# Minibinder mutations at a site on 2-amino-4-hydroxy-6-hydroxymethyldihydropteridine diphosphokinase

Target sequence, from Peptoclostridium: MADAFISLGSNMGDRLLNLKNAIEKIQGLEDTNVLSKSSVYETEPWGLEEQDSFLNMCINIETGLSPRELLQKLLGIESELGRKRIIRWGPRTIDLDILIYDDISVEEEDLLIPHPRISERAFVLMPLEEIAAGMTINGRSIDYWLKKASNQGIAVYEKE

Starting 94-residue minibinder: RILELLREFAAAEGNIERRNAVMAELAEELIRQNPRMLEAVELLQFGALREEIEDAIRRHSGHLSAEELEGLLRAFGEMIRVQAEYRYNRPFQQ

Folding the sequences together gives this model.
Amino acid sequence: MADAFISLGSNMGDRLLNLKNAIEKIQGLEDTNVLSKSSVYETEPWGLEEQDSFLNMCINIETGLSPRELLQKLLGIESELGRKRIIRWGPRTIDLDILIYDDISVEEEDLLIPHPRISERAFVLMPLEEIAAGMTINGRSIDYWLKKASNQGIAVYEKE
Amino acid sequence: RILELLREFAAAEGNIERRNAVMAELAEELIRQNPRMLEAVELLQFGALREEIEDAIRRHSGHLSAEELEGLLRAFGEMIRVQAEYRYNRPFQQ
Repeated sequence: MADAFISLGSNMGDRLLNLKNAIEKIQGLEDTNVLSKSSVYETEPWGLEEQDSFLNMCINIETGLSPRELLQKLLGIESELGRKRIIRWGPRTIDLDILIYDDISVEEEDLLIPHPRISERAFVLMPLEEIAAGMTINGRSIDYWLKKASNQGIAVYEKE
Repeated sequence: RILELLREFAAAEGNIERRNAVMAELAEELIRQNPRMLEAVELLQFGALREEIEDAIRRHSGHLSAEELEGLLRAFGEMIRVQAEYRYNRPFQQ
């Protein structure tokens, strides 16, 4: 069983319900269990006031799925929760990203682990710190990276 | 019709939204001509390895010219990169 961290985000429809449905579907994956969940955070909408803001959270899972298998399952869940047409590329109702998978590195053309942008995104770092305190990213604490991302508007939307 | 969509896909380089739309049209046309092409389209959409995607294309492309097949392999390969770019290098914060 591997230890992995997943980022979840939604800015369409019933955003909280989308997050909850995604977690339920992740819990339903073979050889996979959700170990912990962060609070839900809200970020300011990119672009302007006419878009819904994102809700973001992170979860910790244990899984027997390989990194590639996990990616494929998460892509399937994104599709199931999106529009009826499955032949679609582009923005989705729910975004599911693998942040970390054990202590390994994966550098494939379409799969990068650890996620290359963890250290840049408050909407990842804030929820991640809740469930992975003491973790280092690129040799630095999550707090170190949060200070560098301090200009990104973010607040707790719903506590765990 | 496939060659026309392949040219549109190539012409949309650098415009992710346009490439996504053209790929969707290409996928629909491929499946309309041979429903078994759905296998290749799903492999692309759901993160299969490049080799698996290419094998599926070749298995179901007996009706395509050599030019169409080569262009299709190129377009699906580029779409792997487009999907990765969307996932990892989006230019905006949420």

The site comprised the target's I86–R92 loop, a helical face around L75, and the E108–R121 stretch. In the starting design, binder helices 2, 3 and 5 surrounded target W89, while the binder's tail reached target W46, F54 and F123.

All structures and outcomes were computed, so experiments might show different effects on binding. Each round mutated the baseline, meaning the best design so far.

## Round 1: A24E and Q45F

The A24E/Q45F variant was predicted to bind far more weakly than the baseline. Binder A24 (helix 2) and Q45 (helix 3) had both touched target W89, with Q45 also hydrogen bonding to the target backbone at I86 and R88. The variant could not be placed reliably, leaving the cause unresolved.

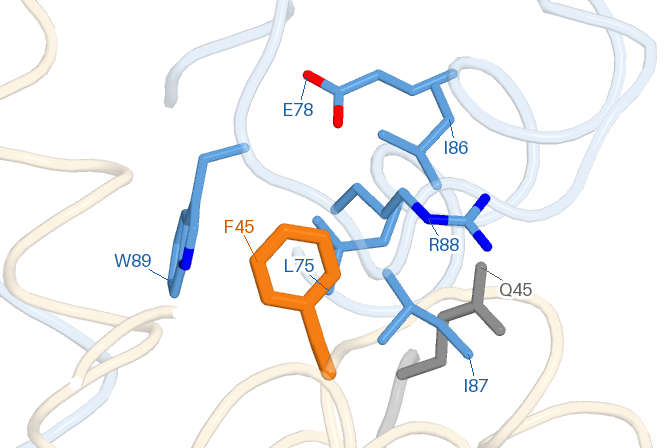
Q45F near target I86, R88 and W89, with the old side chain gray, the new one orange and target residues blue. Throughout, dashed lines are the polar contacts of just the one model drawn; the text follows the consensus of the predictions, so the two can differ.

## Round 2: F46S and F92M

Of the baseline and the F46S/F92M variant, the baseline was by far the better predicted binder. Binder F46 (helix 3) had covered target L75, G76 and S79, whereas serine only grazed Q72 and L75. In the tail, methionine exchanged F92's contact with target W46 for a glancing one with R121. Losing either aromatic ring could have been responsible.

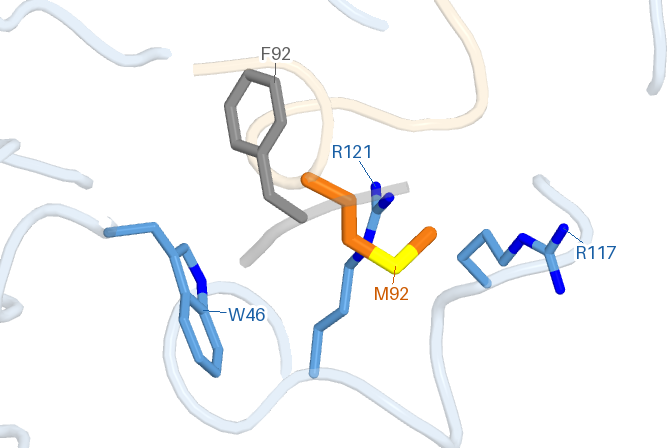
F92M with target W46, R117 and R121.

## Round 3: A24T

Next to the baseline, A24T was predicted to bind about equally well. Alanine had rested against target W89; threonine only brushed I87, R88 and W89, and binder Q94 left target F54. The small polar group apparently added nothing useful.

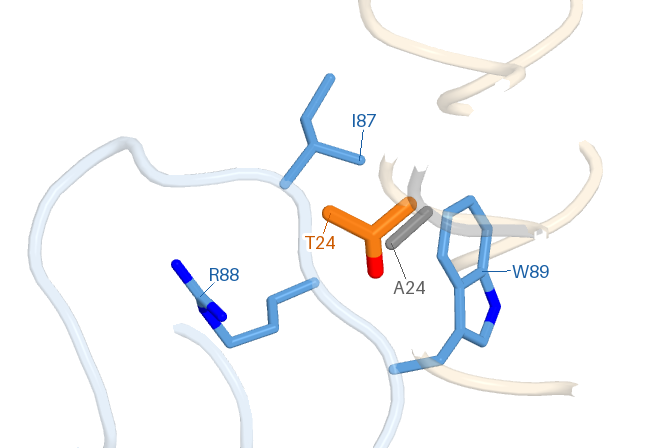
A24T beside target I87, R88 and W89.

## Round 4: N20F

N20F was computed to stabilize binding and became the baseline. In binder helix 2, asparagine had touched only target W89, while phenylalanine also reached G90. A broad ring plausibly suited this spot because glycine, lacking a side chain, leaves its backbone open to close packing.

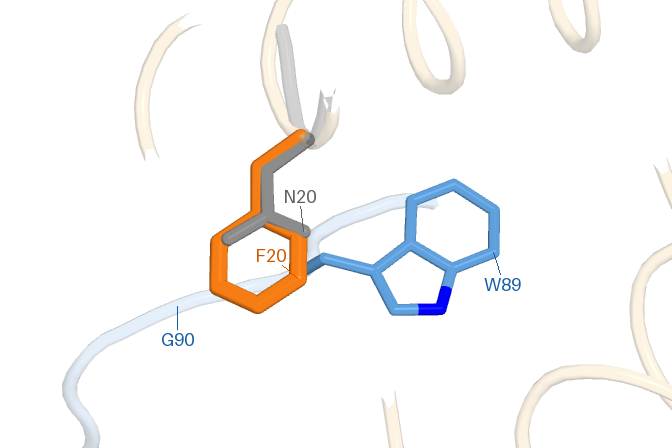
N20F against target W89 and G90.

## Round 5: E28D

The E28D variant and the baseline were predicted to bind about the same. Shortening this helix 2 side chain removed a salt bridge to target R85, with no lasting contact in its place. That ion pair seemed to contribute little, as is common near solvent.

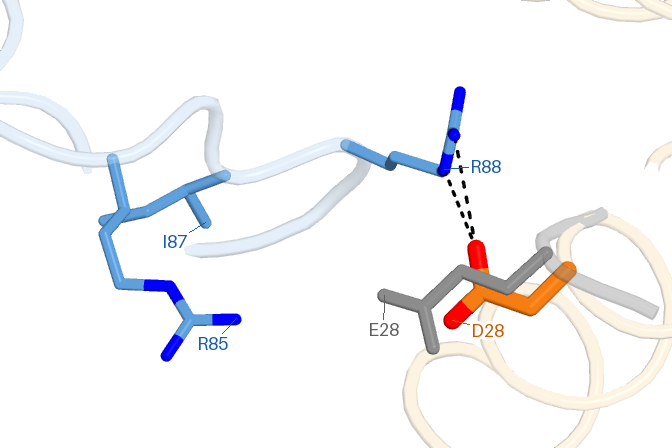
E28D near target R85, I87 and R88.

## Round 6: F20Q and A24E

Between the baseline and F20Q/A24E, neither emerged as the better predicted binder. Binder Q20 kept the contact with target W89 and hydrogen bonded to its backbone, but no longer reached G90. Binder E24 lay against both R88 and W89, forming a salt bridge with the first and a backbone hydrogen bond with the second. These polar gains may have offset the missing ring.

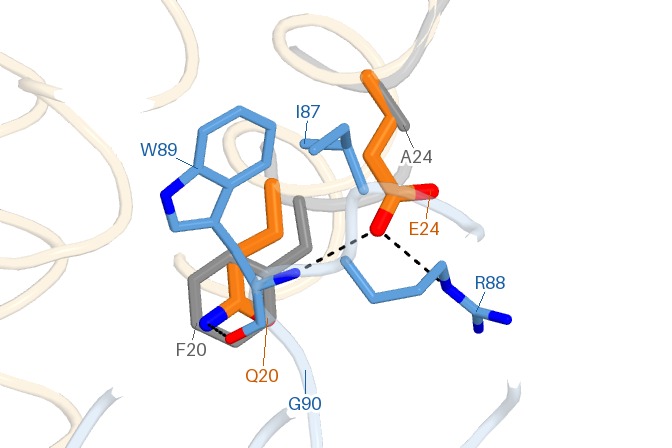
A24E and F20Q along target I87, R88, W89 and G90.

## Round 7: I80R and P91Q

Relative to the baseline, I80R/P91Q was predicted to bind far worse. Binder I80 (helix 5) had lain against target E109 and D110; arginine formed salt bridges with both but approached the positive target R68. In the tail, Q91 kept proline's contact with target F123, adding F54 and a hydrogen bond to N56, while binder A24 lost target W89. Charge repulsion or the loss of proline's rigidity may have outweighed the new bonds.

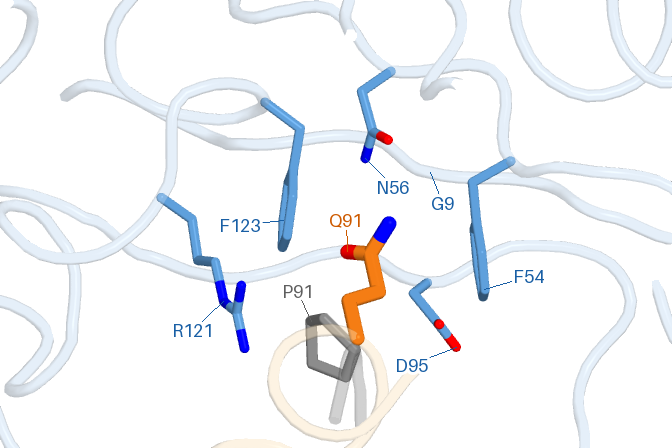
P91Q among target F54, N56 and F123.

## Round 8: F46A and R87P

F46A with R87P was computed to be strongly destabilizing for binding. No dependable arrangement of the complex emerged. Alanine removed the ring covering target L75, G76 and S79. Proline replaced a binder arginine that had touched target L71 and hydrogen bonded to the D110 backbone, and it may also have distorted helix 5. Their effects could not be separated.

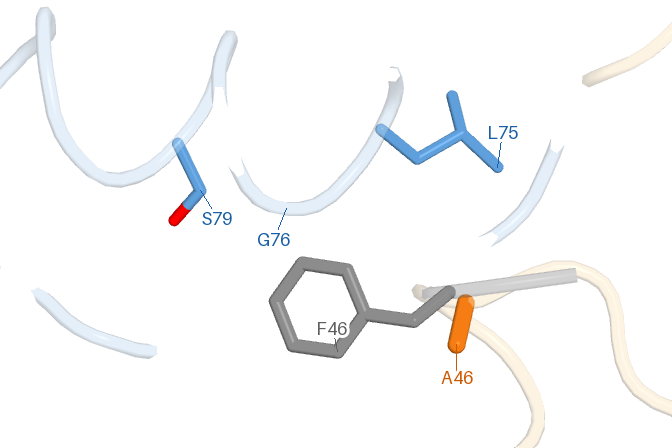
F46A by target L75, G76 and S79, with the variant overlaid on the earlier design's pose.

## Round 9: Q45F and Q83R

The Q45F/Q83R variant was predicted to bind much more weakly than the baseline. Binder F45 still touched target W89 but could not keep glutamine's hydrogen bond to the R88 backbone. In helix 5, R83 gave up Q83's packing and hydrogen bond with W89 for a salt bridge to target D110. Binder M23 and L44 also lost W89, and V41 lost target I87, suggesting that the pocket around the tryptophan had loosened.

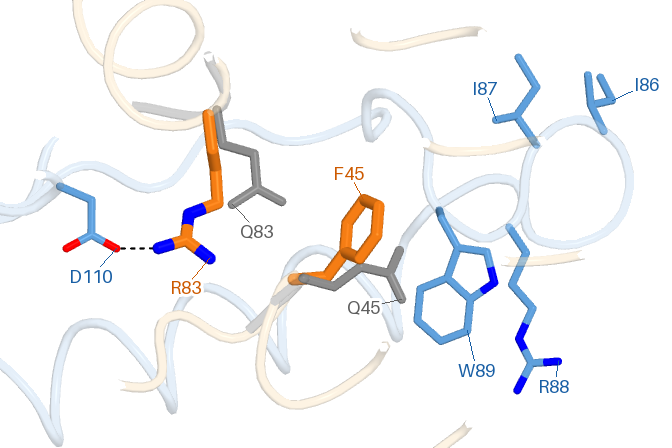
Q45F and Q83R with target R88, W89 and D110.

## Round 10: A24D and L49R

Of the baseline and A24D/L49R, the variant was the better predicted binder, and both mutations were carried forward. Binder D24 replaced alanine's simple contact with hydrogen bonds to the target backbone at R88 and W89. In the loop after helix 3, L49 had only skimmed target R68; arginine bridged to target E108, despite lying near R68's like charge. Binder G47 lost its hydrogen bond to target Q72, and Q83 its packing against W89. Either new polar link might explain the gain.

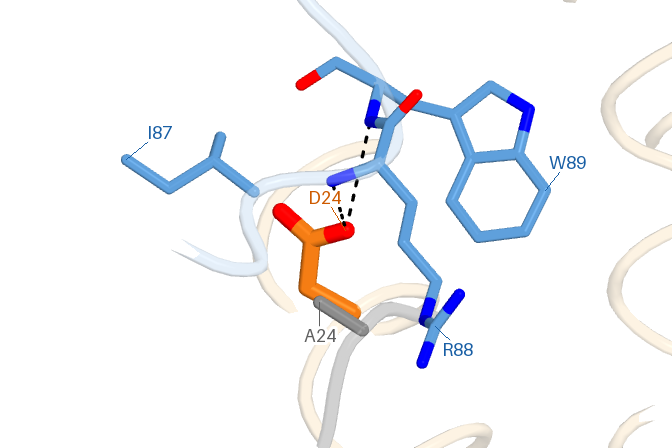
A24D beside target I87, R88 and W89.

## Round 11: F20T and M79L

Next to the new baseline, F20T/M79L was predicted to bind far worse. Binder T20 touched target W89 but not G90, and L79 (helix 5) touched W89 as methionine had. However, binder D24 and Q83 lost their hydrogen bonds to W89, and binder R90 neared the like-charged target R92. The branched replacements may have shifted the tryptophan in its pocket.

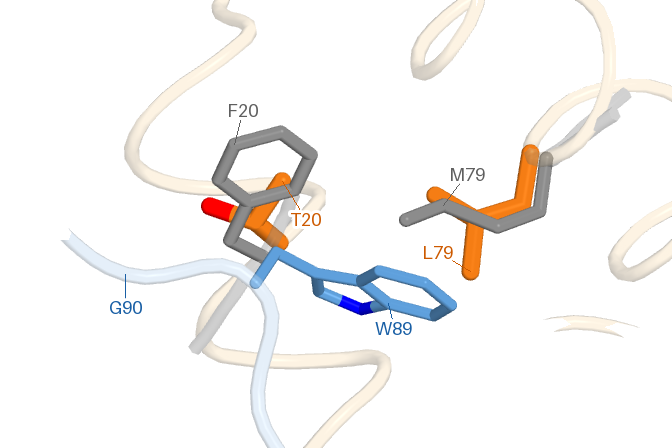
F20T and M79L around target W89 and G90.

## Round 12: Q45F

Q45F alone was computed to be roughly neutral for binding and was not retained. Phenylalanine extended glutamine's contacts with target R88 and W89 to I87 and R92, while binder D24 gained packing with R88 and E42 with I87. This tolerance cast suspicion on Q83R in round 9, although the baselines differed. Round 1 remained unexplained, since each of its mutations had now been tolerated in another setting.

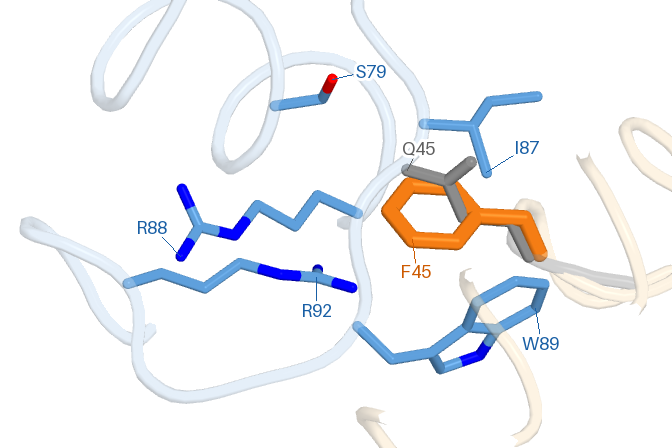
Q45F among target I87, R88, W89 and R92.

## Round 13: Y88F and N89Q

The Y88F/N89Q variant was predicted to bind far more weakly than the baseline. At the end of binder helix 5, F88 kept tyrosine's contacts with target L111, L112, H115 and P116 and added D110. Lacking the hydroxyl, it lost the hydrogen bond to the L112 backbone; bonds from its own backbone to target R117 and R121 also vanished. Binder Q89 merely grazed R117, which asparagine had hydrogen bonded. New contacts from binder A27, Q83 and Q94 apparently could not replace this network.

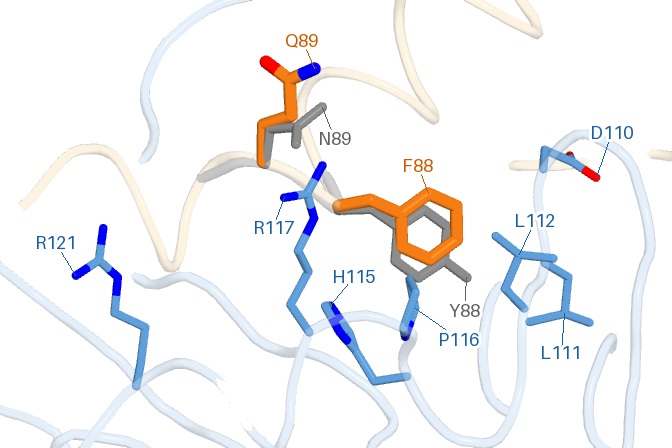
Y88F and N89Q with target L111, L112, H115, P116, R117 and R121.

## Round 14: F9Y and D55A

Of the baseline and F9Y/D55A, neither was predicted to be the better binder. These positions, in binder helices 1 and 4, made no persistent target contact before or after mutation, which probably explained the indifference.

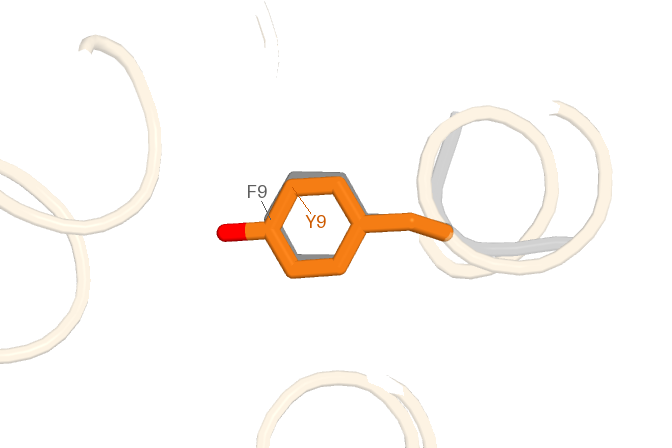
F9Y, with no target residue near enough to draw.

## Round 15: F46L and Y86L

Compared with the baseline, F46L/Y86L was predicted to bind worse. Binder L46 only skimmed the target helix that phenylalanine had covered, and L86 (helix 5) lost tyrosine's contact with target G90. Leucine, though hydrophobic, may have matched these glycine-containing surfaces less well than a flat ring.

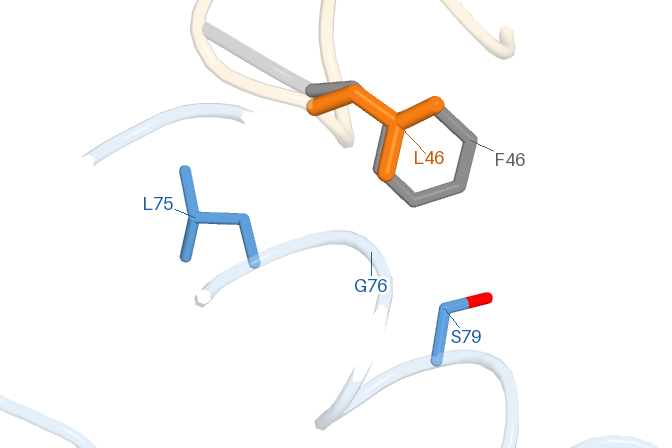
F46L facing target L75, G76 and S79.

## Round 16: L44F

L44F was computed to be strongly destabilizing for binding. In binder helix 3, phenylalanine kept leucine's contact with target W89 and added I87. Yet binder M23 and Q45 lost contact with W89, and Q83 lost its hydrogen bond to it. The larger ring probably crowded the pocket.

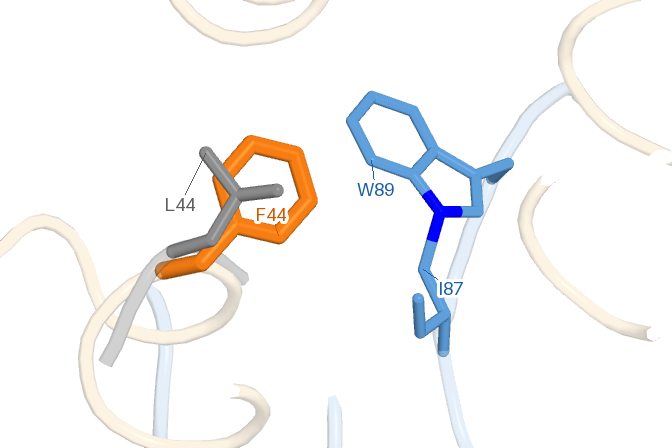
L44F against target I87 and W89.

## The final design

The best design arose in round 10 and carried N20F, A24D and L49R. It was predicted to bind far better than the starting design, with a confidently modelled interface.

Final sequence: RILELLREFAAAEGNIERRFAVMDELAEELIRQNPRMLEAVELLQFGARREEIEDAIRRHSGHLSAEELEGLLRAFGEMIRVQAEYRYNRPFQQ

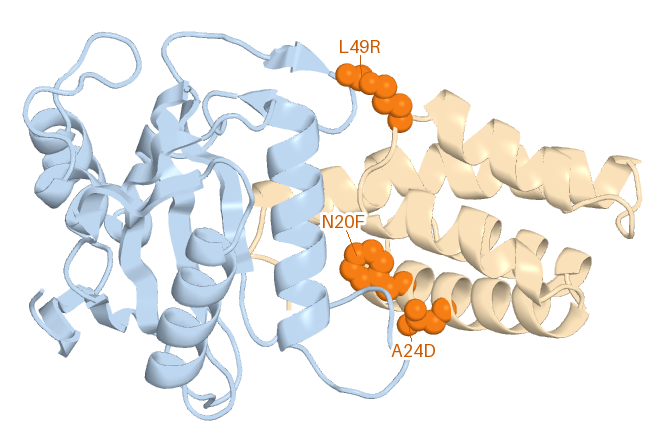
The final complex, with the target pale blue, the binder pale orange and side chains differing from the start as orange spheres.

## What the target wants from a binder

The predictions favored a snug pocket around target W89, lined by binder F20, M23, L44, Q45 and M79, with a hydrogen bond from Q83. An aromatic ring at position 20 helped, whereas one at 44 hurt and one at 45, alone, changed little. Every variant seen to lose the Q83 bond fared far worse. Aspartate at 24, bonding to the target loop's backbone, and arginine at 49, pairing with target E108, were favored together.

Elsewhere, the models favored keeping a ring at binder 46 against target L75, G76 and S79, and the hydrogen bonds from binder Y88 and N89 to target L112, R117 and R121. That evidence came from paired mutations, as did the case for retaining binder I80, Y86, R87, P91 and F92. Binder positions 9, 28 and 55 tolerated the changes tried.

The predictions argued against crowding W89, stripping rings from the interface, or assuming that an added salt bridge would pay for disturbed packing.